Student: A lone tyrosine marks this binding site, on a helix of the target, an SHSP domain-containing protein from Hymenobacteraceae.

The target's sequence is: MKLIKDKKFLQNIAHYIDVTNTIGGGVVQPQVRLQKGKKEAVLQVLLPSVQVEQCQVLLDKNQLTVMALHRNEDYPVLQAPLFHQEFVLPANVDYAQMRVVHKGHELRVHLPYLPSGPRLLDIEQL

The starting minibinder, 65 residues long, is: SFEEAHLKFFSIHEELLNASVKIDIEMSPKEDKDKLNLNAKERKKIWKRLENAFAEIQKAFDEEQ

This is the structural model for those sequences.
């Protein structure tokens, strides 16, 4: 981390603190709802005080991270974490087919199920 | 010193960026709500430490003017 020692930088930190205190200091509590259907489940994350441009949804193996950040254009190292929540996904979800939709004040993470039942496997001859 | 306060602030900031109480999606809605509340509570504790670290930066900056 590069040391930044000037008055403008401190003013930007003060602004960052004011923004996060206004919205709960990175403690915005989203409402989370899981809807299970026949072919997919849908994870609904309600974020009424957050713009979609502030959101990131990351998938790493079976870990889904939903977060919202307030970015500082002048000092990119000053990212205010408005919300951060990790979810552990079940093994029966087709991770490659997941998609995220933003509508109104919520993110909808679509979790399509993997096919179940018998599958005919090819026999490879070496 | 300012350098020490600066390092402490960004160490806590990184902690806040990555802090989360994990939710297993297979859990019941009540368990999800309890863990969301715990996540917010734990992040608020880190946030308070960050505010205090900034006050130390301001103090160190003012003393070195």
């Amino acid at each position: 981390m590069k040391l930044i020692k000037d008055k403008k930088f401190l003013q930007n930190i003060a602004h960052y603190i004011d923004v996060t205190n206004t919205i709960g200091g990175g403690v915005v509590q989203p409402q989370v709802r899981l809807q299970k259907g026949k072919k997919e489940a849908v994870l609904q994350v309600l974020l009424p005080s957050v713009q979609v441009e502030q959101c990131q949804v990351l998938l790493d193996k079976n870990q889904l991270t939903v977060m919202a950040l307030h970015r500082n254009e002048d000092y990119p190292v000053l990212q205010a974490p408005l919300f951060h929540q990790e979810f552990v996904l079940p093994a029966n979800v087709d991770y490659a087919q997941m998609r995220v939709v933003h509508k109104g004040h919520e993110l909808r993470v679509h979790l399509p199920y993997l096919p179940s039942g018998p599958r005919l496997l090819d026999i490879e001859q070496l | 010193s300012f350098e020490e306060a600066h390092l402490k602030f960004f160490s806590i900031h990184e902690e806040l960026l990555n802090a989360s109480v994990k939710i297993d999606i297979e859990m019941s809605p009540k368990e999800d709500k309890d863990k969301l509340n715990l996540n917010a509570k734990e992040r608020k504790k880190i946030w308070k430490r960050l505010e205090n670290a900034f006050a130390e930066i301001q103090k160190a900056f003012d003393e070195e003017q």

How do they fit together?

Tutor: That tyrosine, Tyr16, meets His13 in the binder's first helix. A short binder strand pairs with target Glu86 and Val88, and a second binder helix runs along target Leu10 to Asn21. The structures are predicted, and every verdict on binding is computed from them rather than measured. Each variant is made from, and compared with, the best design so far, called the template.

Student: Is F2Y bad news for binding?

Tutor: No, good news: predicted binding rises. In the binder's first helix, Phe2 rests against target Leu3, Ile4, Lys5 and Leu10. Tyrosine gives up Leu10 but adds a hydrogen bond to the backbone of Ile4, which plausibly helps secure this loop. This variant becomes the template.

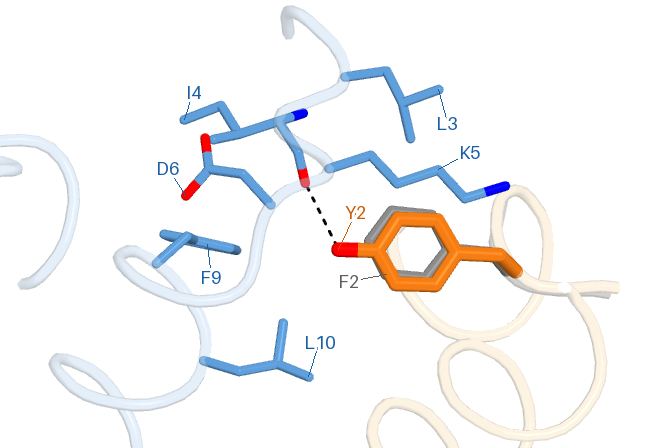
F2Y, with the old side chain in gray, the new one in orange, and target residues including Leu3, Ile4 and Lys5 in blue. In every panel, a dashed line is a polar contact in that particular model; the discussion ignores those that don't recur across predictions.

Student: Is binding better after F10P, or not?

Tutor: Not. It's predicted to be far worse. Binder Phe10 nestles among target Met1, Phe9, Val77 and Leu78, and with proline no reliable complex emerges. Proline removes the ring and lacks the backbone NH that a helix relies on, so both packing and fold may suffer.

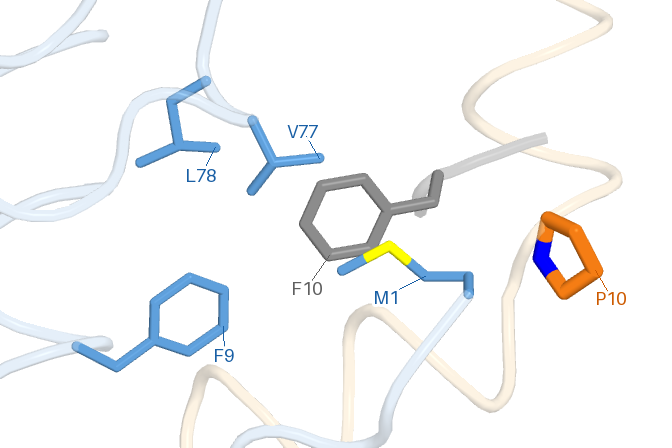
F10P, laid onto the template's pose beside target Met1, Phe9, Val77 and Leu78.

Student: What would you expect from H13L/K22T?

Tutor: Expect much weaker binding. Binder His13 touches target Leu78 and Gln79 and hydrogen-bonds to the latter's backbone. On the binder's strand, Lys22 bonds to target Gln63 and lies against Glu86 and Val88. Leucine's side chain cannot hydrogen-bond and threonine has less reach than lysine, but the variant's placement is uncertain, and neither mutation can be singled out.

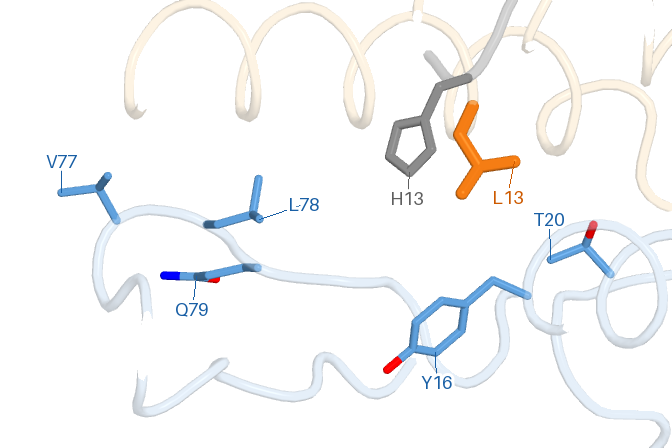
H13L, with target Tyr16, Leu78 and Gln79.

Student: Assume F9I/E51P is introduced. Is binding predicted to drop?

Tutor: Yes, predicted to drop sharply, leaving no dependable model of the complex. In the template, binder Phe9 covers target Ile13 and Leu78, while binder Glu51 hydrogen-bonds to target Asn21. A proline inside the second helix is a natural suspect, though the lost aromatic ring could also matter.

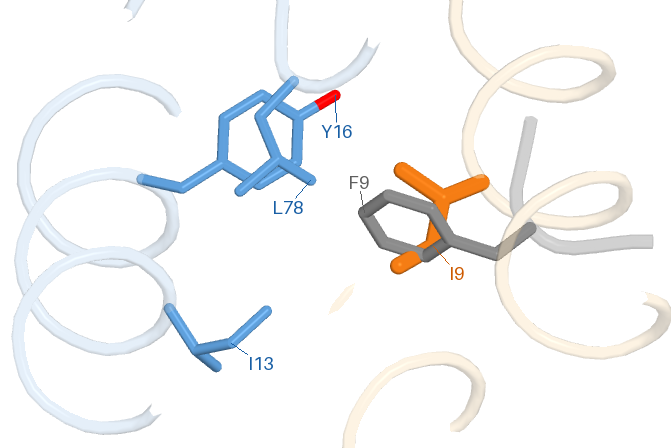
F9I, with target Ile13, Tyr16 and Leu78.

Student: Frankly, is R43K bad news?

Tutor: No, the predicted news is neutral. Arg43, in the binder's second helix, leans on target Val27. Lysine does too, and adds a hydrogen bond to the backbone of target Gly26. One long, positive side chain seems to stand in for another. The template keeps arginine.

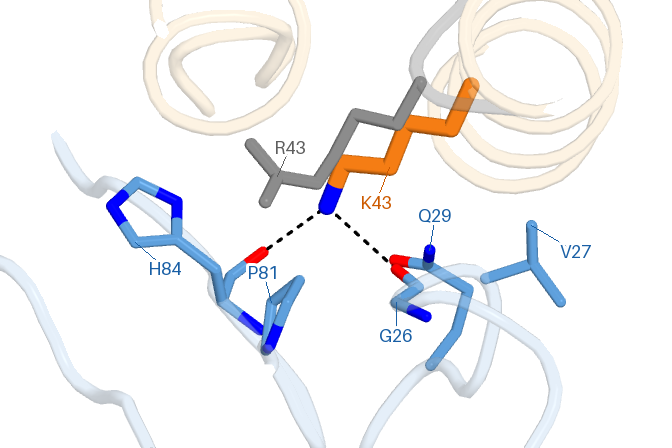
R43K, with target Gly26 and Val27.

Student: Does F54L make binding better, or not?

Tutor: It makes predicted binding worse. Binder Phe54 spans Leu10, Ile13, Ala14 and Ile17, a hydrophobic face of the target's helix. Leucine keeps the others but no longer reaches Leu10, suggesting that this patch rewards breadth as well as greasiness.

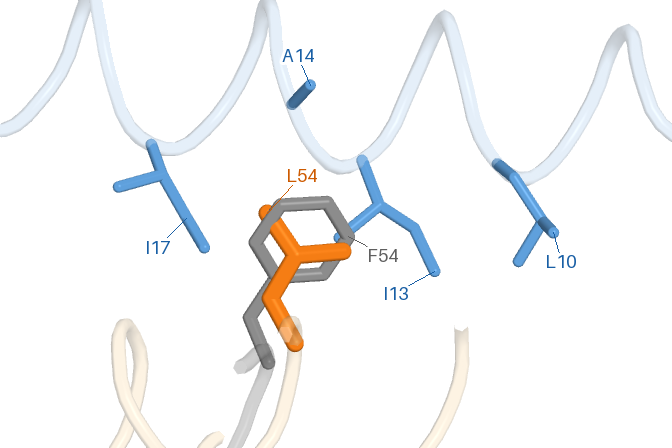
F54L, with target Leu10, Ile13, Ala14 and Ile17.

Student: What should I expect if F61Y is applied?

Tutor: Expect roughly unchanged binding. Near the end of the binder's second helix, either ring lies against target Lys5, Asp6, Lys7 and Leu10. Tyrosine adds a hydrogen bond to the Lys7 backbone, perhaps only repaying the cost of taking its hydroxyl out of water. Phe61 stays.

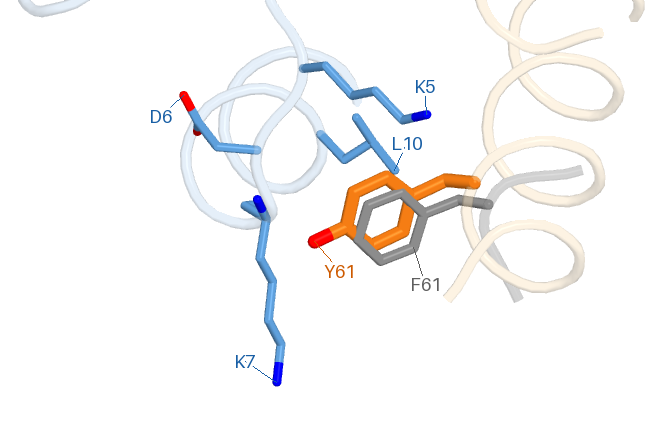
F61Y, with target Lys5, Asp6, Lys7 and Leu10.

Student: Suppose W47I goes in. Does predicted binding drop?

Tutor: No, it's predicted to rise. Trp47, in the binder's second helix, touches target Tyr16, Ile17, Thr20, Asn21 and Gly25, with a hydrogen bond to Asn21. Isoleucine keeps only Thr20 and Gly25, so the local contacts don't explain the gain. Binder His13 picks up a hydrogen bond to target Tyr16, but that also appears with R43K and F54L, which bring no benefit. Ile47 joins the template.

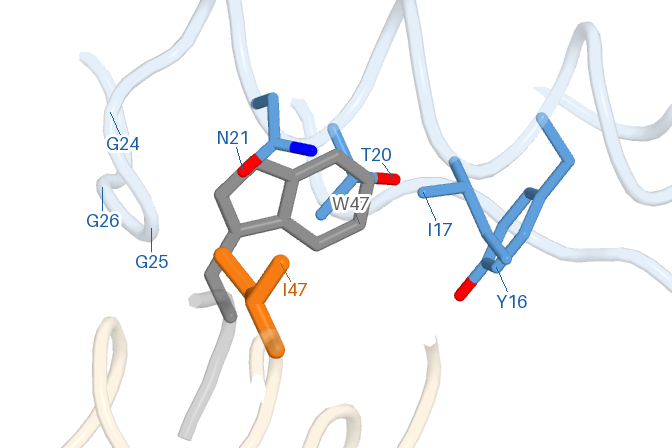
W47I, with target Tyr16, Ile17, Thr20, Asn21 and Gly25.

Student: Is H13N bad news for binding?

Tutor: Yes, predicted binding suffers badly, and the binder can't be placed with confidence. Its His13 sits against target Tyr16 and Gln79, hydrogen-bonding to the tyrosine and to the glutamine's backbone. Asparagine is polar too, but probably lacks the reach and flat ring to bridge them.

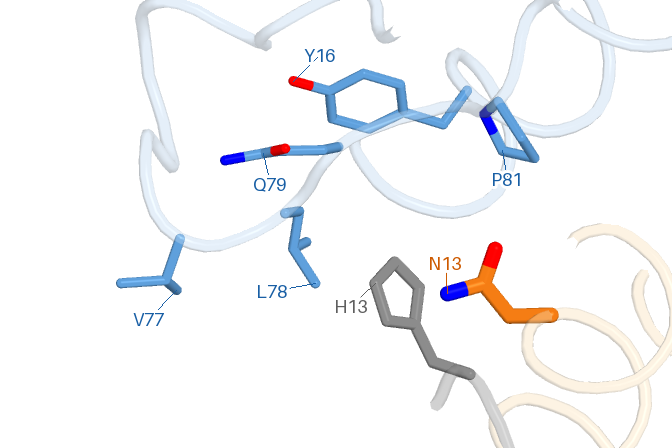
H13N, with target Tyr16, Val77 and Gln79.

Student: Is binding better after Y2A, or not?

Tutor: Not. The prediction is far worse, with no trustworthy bound arrangement. Alanine's methyl group can hardly replace binder Tyr2's ring along target Leu3, Ile4 and Lys5, or its hydrogen bond to the Ile4 backbone. That suggests this position is an anchor.

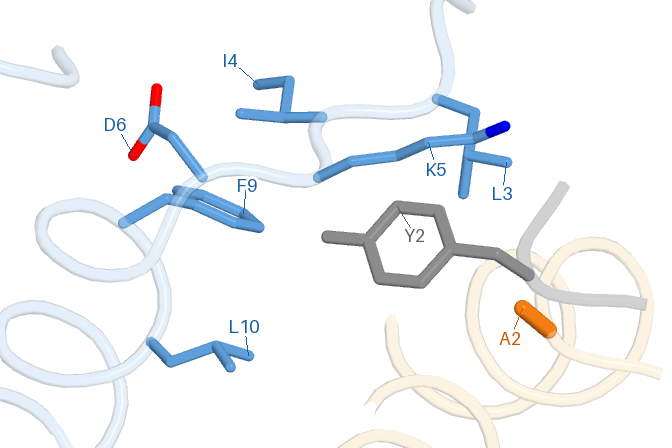
Y2A, with target Leu3, Ile4 and Lys5.

Student: What would you expect with F10L?

Tutor: Expect weaker binding, likely. Binder Leu10 still touches target Met1, but loses the ring's contacts with target Phe9, Val77 and Leu78. Leucine suits a helix well, so the likely cost is packing: phenylalanine reaches across two separate stretches of the target chain.

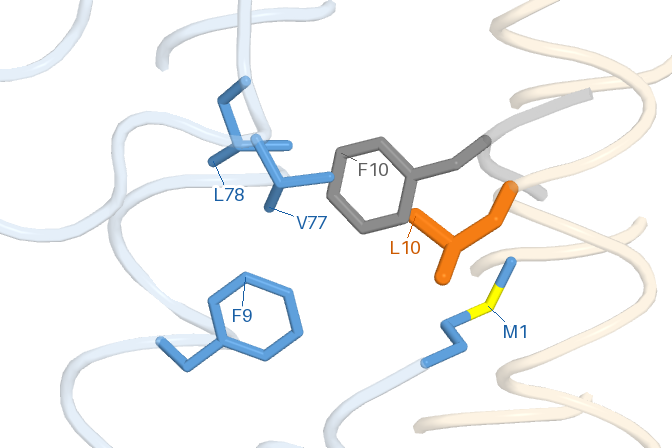
F10L, with target Met1, Phe9, Val77 and Leu78.

Student: Assume I23V/D32I is introduced. Is a drop predicted?

Tutor: No, a rise is predicted. On the binder's strand, Val23 keeps isoleucine's backbone hydrogen bonds with target Glu86 and Val88 and gains contact with Phe87. Valine favors strands and may fit more neatly here. Binder position 32, in the second helix, has no lasting target contact as either residue. Meanwhile, binder His13 shifts its backbone partner from target Gln79 to Val77. The credit can't be divided, and both mutations enter the template.

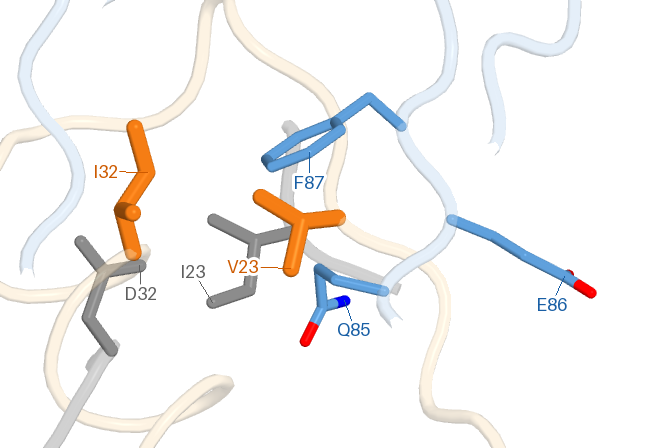
I23V/D32I, with target Gln85, Glu86 and Phe87.

Student: Plainly, is H6L/I47W bad news?

Tutor: Yes, modelled binding suffers. His6, in the binder's first helix, touches target Met1, Leu3 and Phe9 and hydrogen-bonds to the Ile4 backbone. Leucine loses that bond and Met1. Binder Trp47 reaches beyond target Thr20 to Ile17 and Asn21, bonding to the Ile17 backbone. Tryptophan has already fared worse than isoleucine here, so either mutation could be responsible.

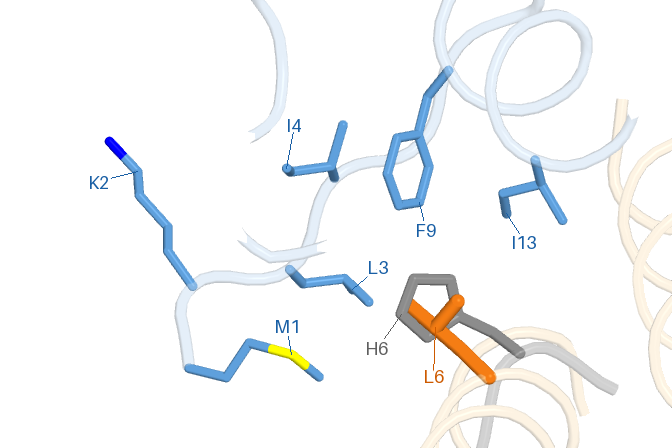
H6L, with target Met1, Leu3, Ile4 and Phe9.

Student: Is binding better after A19F/N39G, or not?

Tutor: Better, yes, by prediction. Binder loop residue 19 only grazes target His84, whether alanine or phenylalanine. In the second helix, Gly39 gives up asparagine's hydrogen bonds to target Gln85 and the His84 backbone. However, binder Val21 gains backbone pairing with His84, while binder Ser20 now touches that histidine and bonds to the side chain of target Glu86 instead of its backbone. The strand may settle more snugly, though neither mutation is isolated. Both are carried forward.

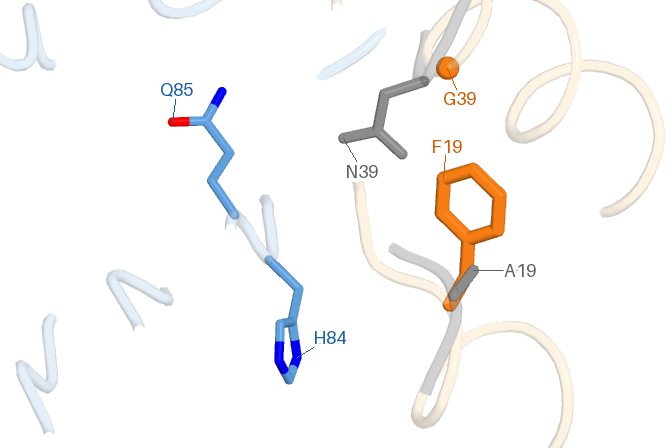
A19F/N39G, with target His84 and Gln85.

Student: What would you expect from D24N/E51V?

Tutor: Expect about the same binding. Binder strand residue 24 rests on target Val88 with or without its charge. Binder Val51 loses glutamate's hydrogen bond to target Asn21 and only brushes Ile17, where glutamate packs. That bond looks dispensable, unless the mutations offset each other. The template stands.

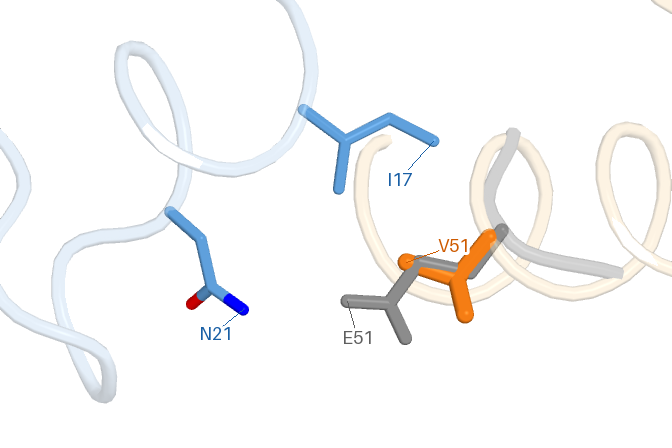
E51V, with target Ile17 and Asn21.

Student: Suppose S20T/I47R is introduced. Is binding predicted to drop?

Tutor: Yes, predicted to drop steeply, with no convincing bound structure. Binder Ser20 fits against target His84 and Glu86, bonding to the latter, and binder Ile47 touches target Thr20. Threonine's extra methyl might crowd the loop, or arginine might put a long, charged group where a compact hydrophobic one suits. The effects can't be separated.

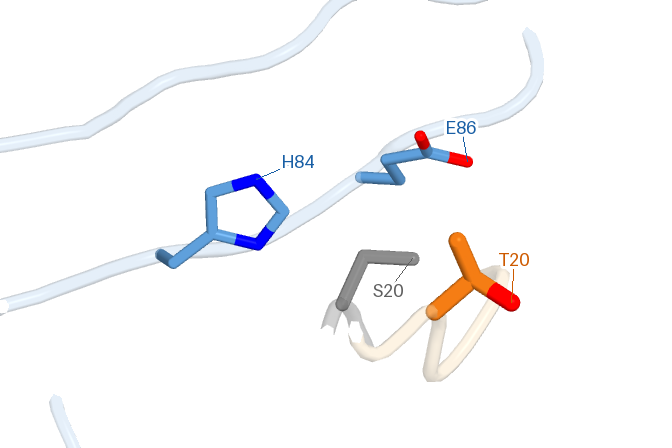
S20T, with target His84 and Glu86.

Student: Which design comes out best overall?

Tutor: The one carrying F2Y/A19F/I23V/D32I/N39G/W47I. Its predicted binding is far better than the start's, and its interface is modelled with confidence.

Its sequence is: SYEEAHLKFFSIHEELLNFSVKVDIEMSPKEIKDKLNLGAKERKKIIKRLENAFAEIQKAFDEEQ

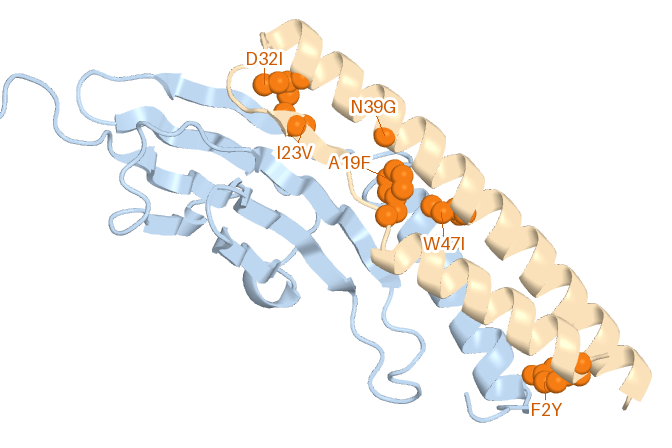
The whole final complex, with the target pale blue, the binder pale orange, and side chains that differ from the start as orange spheres.

Student: So what does this target want from a binder?

Tutor: The predictions favor rings along the binder's first helix: tyrosine at 2 to pack and hydrogen-bond against the target's N-terminal loop, phenylalanine at 10 to span a hydrophobic patch, and histidine at 13 to link target Tyr16 with nearby backbone. His6 may help too, though it is never changed alone.

On the binder's second helix, they favor phenylalanine over leucine at 54, either phenylalanine or tyrosine at 61, and isoleucine over tryptophan at 47, with arginine or lysine at 43. Between the helices, they favor a strand whose backbone pairs with target His84, Glu86 and Val88. Binder Val23 with Ile32, and Phe19 with Gly39, are supported only as pairs.

They argue against shrinking the rings at binder positions 2, 10, 13 and 54, against proline within the helices, and against combining Thr20 with Arg47. An extra hydrogen bond or a wider contact does not by itself promise better predicted binding.